Researcher: The target is the bacterial crossover junction endodeoxyribonuclease RuvC: MIILGFDPGLTNTGYAVLKKELNQISLIESGLVKPKKGKALSARLFTIFSETSKLIEIFSPNLIVVENVFYGKNVQSAIKLGQAKASIMLSAEKYNIDLVDYSPREIKQSIVGNGSASKEQVAFMVKKIFKLKDEALKSTDVSDAIAVAWCGANRKIK

The starting design is a 93-residue minibinder: DEDEDEEELAEYFEDGDDNTVPRGMVLANEIASGLSPKAAMLLRLRGLAILLGESFEEYIEFFRRNSGDGFFDDITDEELDEVYRYFRRRRRQ

Where do they meet?

Modeller: Binder residues 19 to 21 run alongside a target strand spanning Q24 to L27. Binder helices 3 and 4 cover target V112 and the helical stretch from E120 to F130. All structures here are computed, and each edit's effect is inferred from a prediction of the interface rather than measured.

Researcher: True or false: R23A/L52A/N66D changes binding very little.

Modeller: False; predicted binding deteriorates, and no reliable pose emerges. In the starting design, binder R23 touches target N23, L52 rests on target K128 and K131, and N66 hydrogen-bonds to the backbone of target S118. The alanines remove contact surface, while aspartate brings a negative charge near target E120. Any of these could contribute.

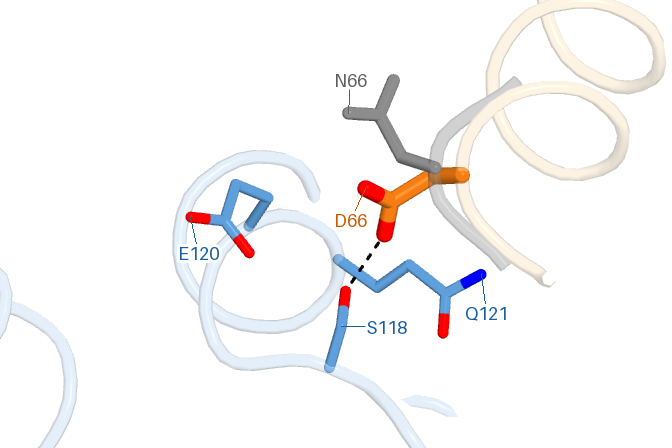
N66D near target S118, E120 and Q121, with the old side chain gray, the new one orange and target residues blue. The close-ups each come from a single predicted structure, whose polar contacts are dashed; some don't hold up in repeat predictions, and the text doesn't count them.

Researcher: What happens to binding with N19I/E54W?

Modeller: It is predicted to fall sharply, leaving the binder's placement uncertain. Binder N19 pairs with target L27 and F130 through backbone hydrogen bonds, which isoleucine could in principle keep. Tryptophan, however, cannot replace the salt bridge from binder E54 to target K128, so that loss is a plausible cause.

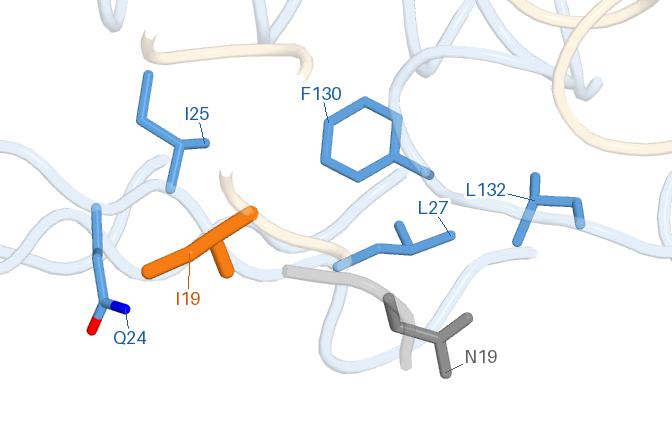
N19I, laid onto the earlier design's pose, with target Q24, I25, L27, F130 and L132.

Researcher: Is M25I/L48V a worse binder than the running best?

Modeller: Yes, it is predicted to bind worse, with no dependable pose. Binder M25 only grazes target I129, but L48 in helix 3 lies against target M125, K128 and I129. Valine is shorter and less suited to a helix, and may not reach that patch.

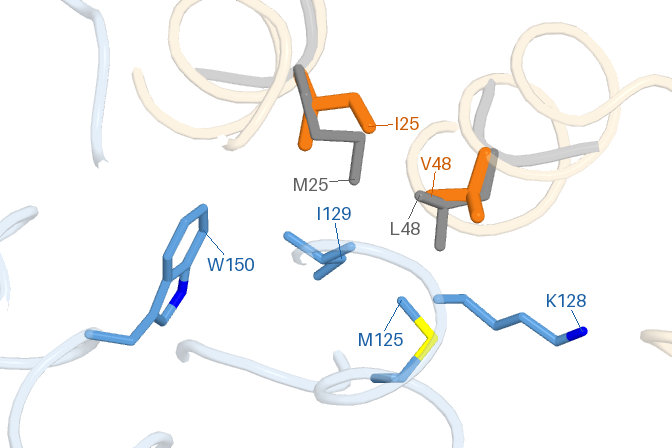
L48V and M25I with target M125, K128, I129 and W150.

Researcher: Would E54W/Y59H hurt the binder's grip?

Modeller: Yes, the predicted grip weakens greatly, and the pose is unresolved. Binder E54 and Y59 both meet target K128, one through charge and the other through a ring that also touches target F124. This variant alters both contacts and shares E54W with an earlier steep loss, so I can't single out the histidine.

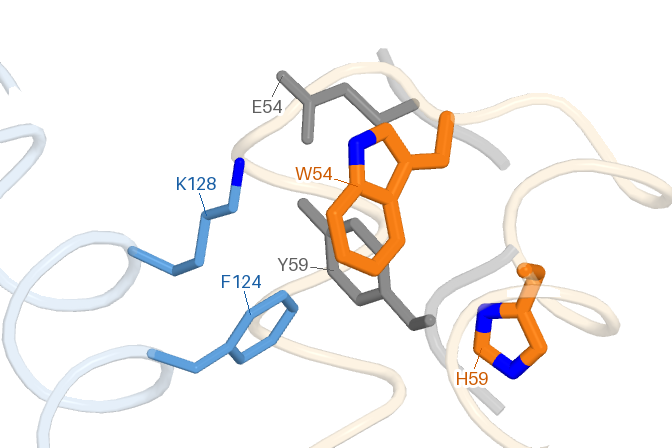
Y59H and E54W, overlaid on the earlier design's pose, with target F124 and K128.

Researcher: Stronger or weaker for R23L/F63S/S67Q?

Modeller: Weaker, by prediction, and without a trustworthy pose. Binder R23 touches only target N23, and S67 just brushes target Q121. Binder F63 in helix 4 sits among target V112, Q121, F124 and M125. A small, polar serine would leave that largely nonpolar pocket unfilled, making it my main suspect.

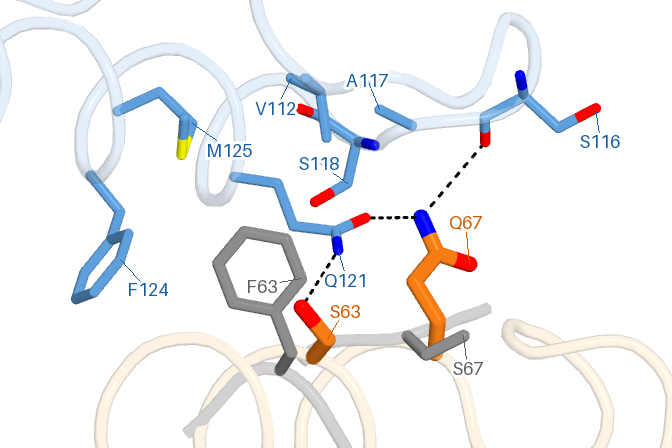
F63S and S67Q with target V112, S116, A117, S118, Q121, F124 and M125.

Researcher: Verdict on M25I/E54F?

Modeller: Strongly detrimental in the prediction, which settles on no pose. The binder's M25 has little contact to lose, whereas phenylalanine at 54 again removes the charge that pairs with target K128. Repeated large losses with aromatics there suggest the acid matters, although M25I also appears in another losing variant.

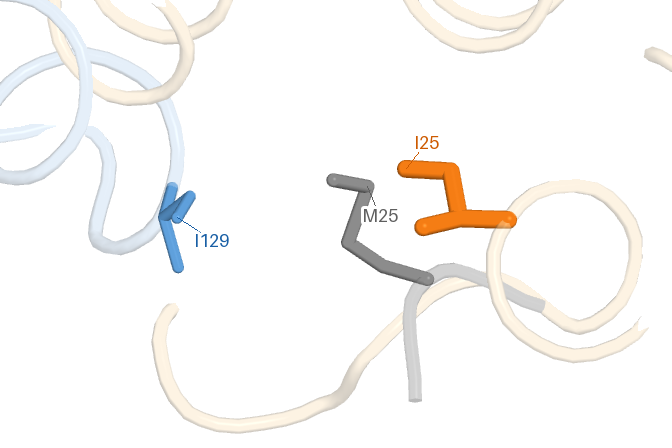
M25I, placed on the earlier design's pose, beside target I129.

Researcher: True or false: N19D/F62W/F71L leaves binding much as it is.

Modeller: False; computed binding declines, and the new contacts can't be read reliably. Aspartate adds charge where binder N19 pairs with the target's backbone. Tryptophan enlarges binder F62, which lies against target E120 and F124, and leucine replaces the ring touching target N114. Their effects can't be separated here.

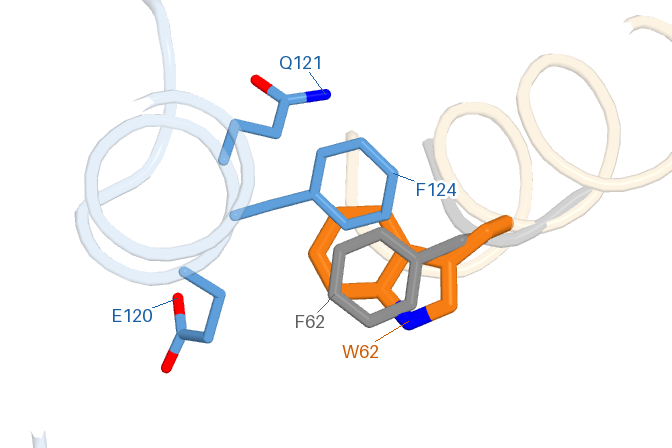
F62W with target E120, Q121 and F124.

Researcher: Where does binding go with N29S/F63V?

Modeller: Far down, the prediction says, with no convincing pose. Serine shortens binder N29, which rests on target W150. Valine keeps position 63 hydrophobic but probably cannot span the space between target V112 and F124 as a ring does. So far, the starting design remains the running best.

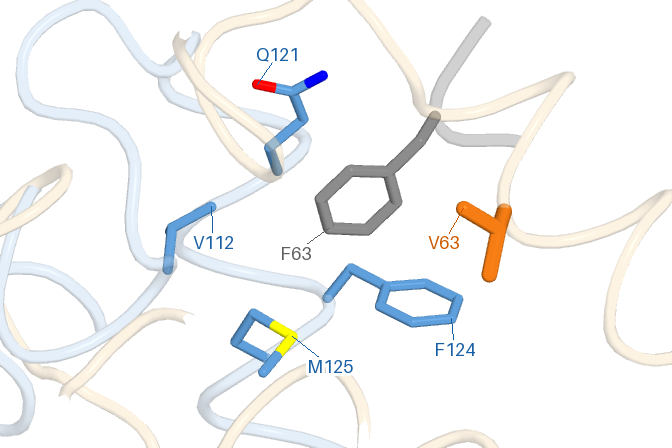
F63V, superimposed on the earlier design's pose, with target V112, Q121, F124 and M125.

Researcher: Does L52M/G68N/F71L bind worse than the running best?

Modeller: No, it is predicted to bind better, and all three edits carry forward. In the binder's loop, N68 now rests on target S118, where glycine had no steady contact. Binder M52 keeps target K131 but leaves K128, and L71 only skims target N114. The added loop contact may outweigh those losses, though no edit is isolated.

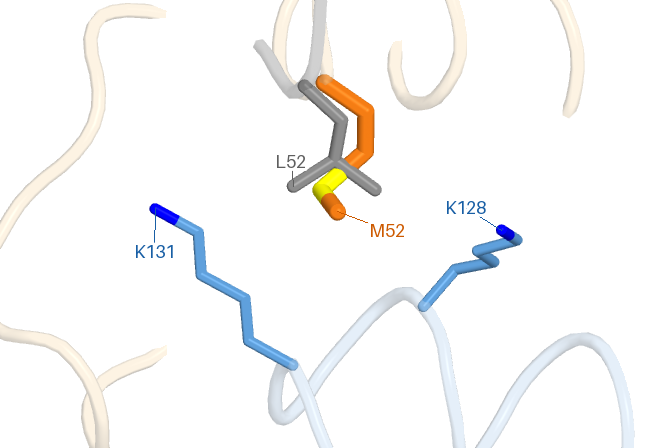
L52M with target K128 and K131.

Researcher: Would F63W/L71F loosen the grip?

Modeller: Yes, predicted binding drops steeply, and the pose becomes uncertain. L71F merely restores the binder's starting residue near target N114, so suspicion falls on tryptophan. Its larger ring may not fit between target V112, Q121, F124 and M125.

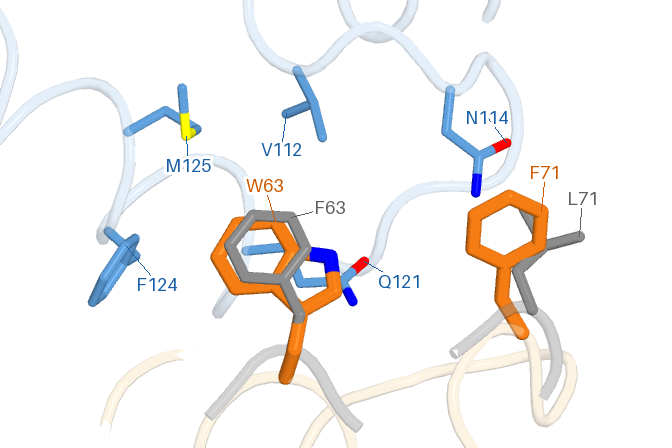
F63W and L71F with target V112, N114, Q121, F124 and M125.

Researcher: Is V26Y/E54D/L71D stronger or weaker?

Modeller: Much weaker, as modelled. Binder Y26 keeps valine's contact with target I25 and adds N23, D54 retains the salt bridge to target K128, and D71 loses only a faint touch on target N114. These contacts don't explain so large a drop.

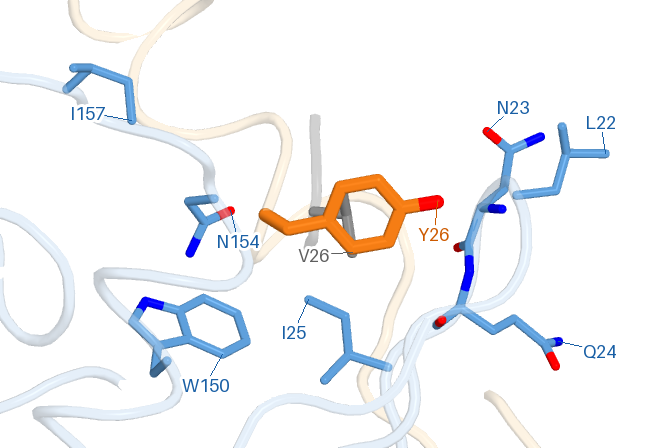
V26Y with target L22, N23, Q24, I25, W150, N154 and I157.

Researcher: Your verdict on M41Q/E54D/N68D?

Modeller: Detrimental to predicted binding. Binder Q41 still meets target G113 and N114 but loses methionine's contact with V112, perhaps because an amide suits that nonpolar side chain poorly. Binder R44 also loses a hydrogen bond it makes to the backbone of target S110 in the running best. Binder D54 and D68 keep their partners, target K128 and S118, and F62 gains contact with target E120. Both E54D variants fall short with the salt bridge intact, so charge alone may not be enough.

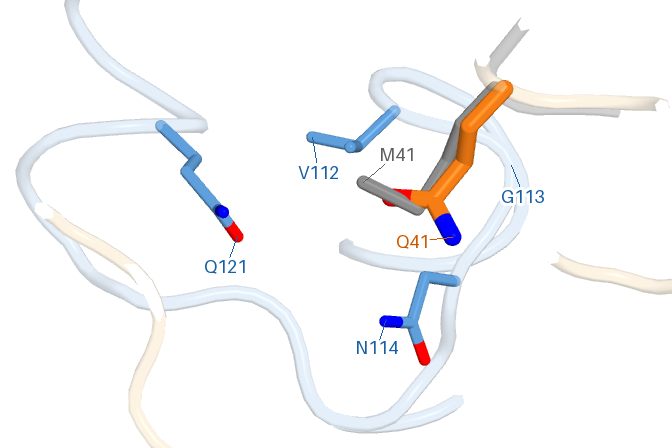
M41Q with target V112, G113, N114 and Q121.

Researcher: True or false: R23A/R44K makes little difference.

Modeller: False; predicted binding improves greatly, and this becomes the running best. Binder A23 still touches target N23 and adds a hydrogen bond between their backbones. Binder K44 keeps arginine's bond to the target's S110 backbone and its contacts with V112 and M125, and also reaches G113. Lysine's slimmer tip may fit there more closely. R23A also appears in an earlier losing variant, so its own contribution is unclear.

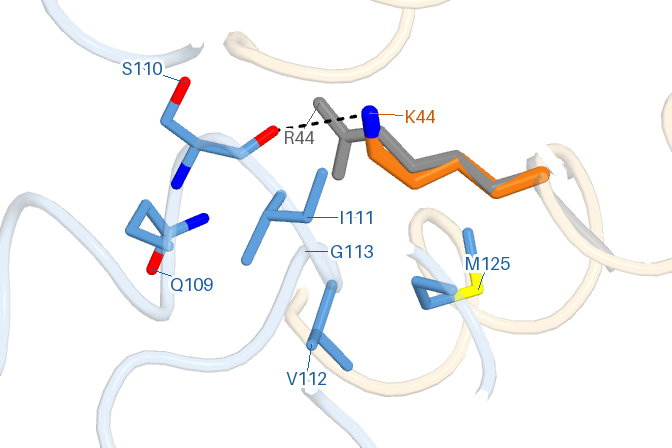
R44K with target Q109, S110, I111, V112, G113 and M125.

Researcher: What does A23G/F63D do to binding?

Modeller: It is expected to plunge, and no pose is dependable. Glycine removes the binder's side chain next to target N23 and may loosen helix 2. Aspartate would put a charge in the pocket lined by target V112, F124 and M125, which is usually costly.

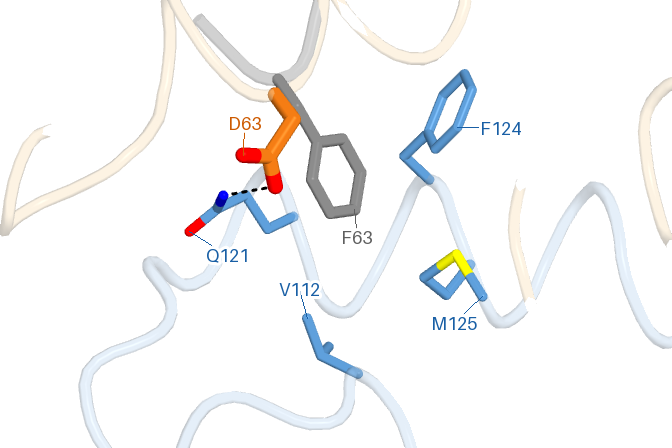
F63D with target V112, Q121, F124 and M125.

Researcher: Is the binder worse after A39L/Y59N?

Modeller: No, it is predicted to bind better, and both edits are kept. Binder position 39 has no steady target contact before or after. Binder N59 still touches target F124 but gives up tyrosine's contact with K128. Meanwhile, binder E54 now lies against target K128 as well as pairing with its charge, and M52 reaches target I129. The smaller residue may let these neighbours settle, or leucine may stabilize helix 3.

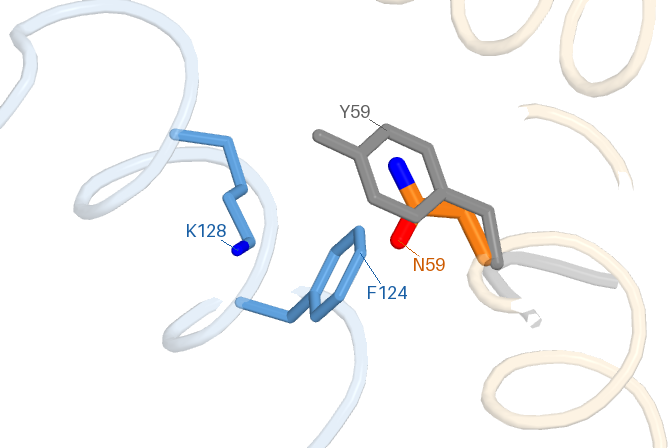
Y59N with target F124 and K128.

Researcher: Would V26I/E30D/N66D hurt the grip?

Modeller: Yes, modelled binding weakens, despite several new contacts, including a salt bridge from binder D30 to target K156. Binder I26 keeps target I25 and trades N23 for Q24. Binder D66 still hydrogen-bonds to target S118 but sits close to the like charge of E120. Nearby, binder F63 loses its hydrogen bond to target Q121, D69 loses one to target N114, and N68 stops resting on target S118. Repulsion may be unsettling this region, which would fit the other N66D variant too.

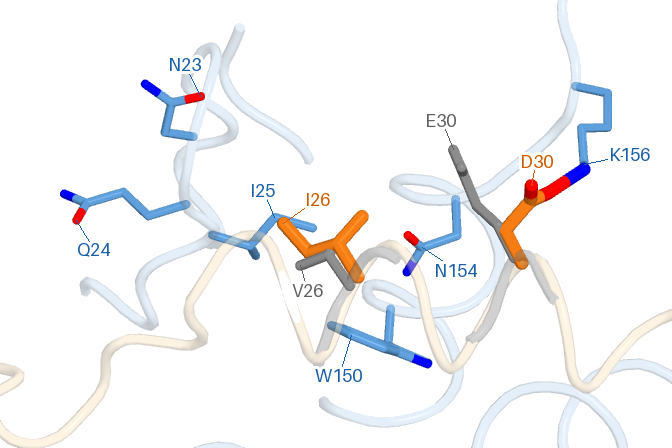
V26I and E30D with target N23, Q24, I25, W150, N154 and K156.

Researcher: Stronger or weaker with A40Q/F63H?

Modeller: Far weaker in the prediction. Binder Q40 touches target G113 just as alanine does. Binder H63 still meets target Q121, F124 and M125 but loses V112, suggesting that a smaller, polar ring fills the pocket poorly. Binder L45 picks up target M125, but N68 loses its contact with target S118 and its hydrogen bond to the S116 backbone.

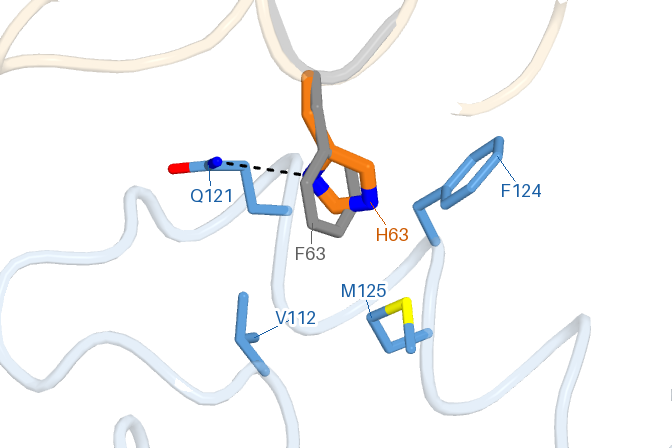
F63H with target V112, Q121, F124 and M125.

Researcher: Which design comes out best overall?

Modeller: The one carrying R23A/A39L/R44K/L52M/Y59N/G68N/F71L. It is predicted to bind far better than the start, with a confidently modelled interface. Its sequence is: DEDEDEEELAEYFEDGDDNTVPAGMVLANEIASGLSPKLAMLLKLRGLAILMGESFEENIEFFRRNSNDGLFDDITDEELDEVYRYFRRRRRQ

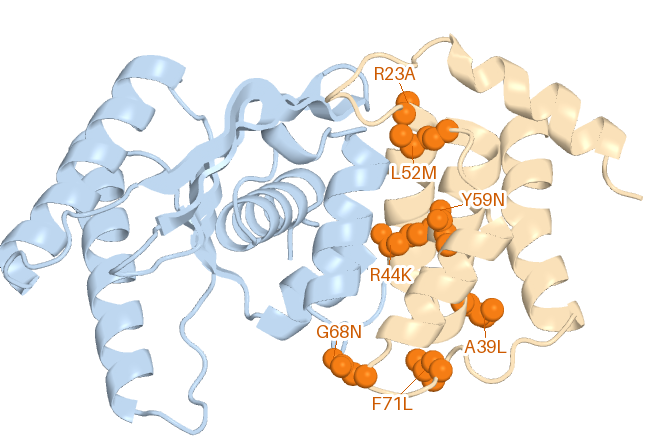
The whole final complex, with the target pale blue, the binder pale orange and side chains that differ from the start as orange spheres.

Researcher: What does this target want from a binder?

Modeller: The predictions favor phenylalanine at binder position 63, among target V112, Q121, F124 and M125. Every variant with a smaller, larger, polar or charged replacement loses ground. Beside it, they favor nonpolar M41 and L48 over target V112, M125 and I129, lysine at 44 reaching the target's S110 backbone, and glutamate at 54 paired with target K128.

At the edges, the favored design pairs the backbones of binder N19 and V21 with the target strand, with V21 also against target I129, F130 and W150. It has a small alanine at 23, methionine at 52 against target I129 and K131, and neutral asparagines at 59, 66 and 68 along target F124, E120 and S118.

The predictions argue against aromatics or the shorter aspartate at binder 54, an acid at 66 beside target E120, and shorter or more polar residues over the hydrophobic patch. Since the edits always come in groups, these preferences are inferences, best supported at binder positions 63 and 54.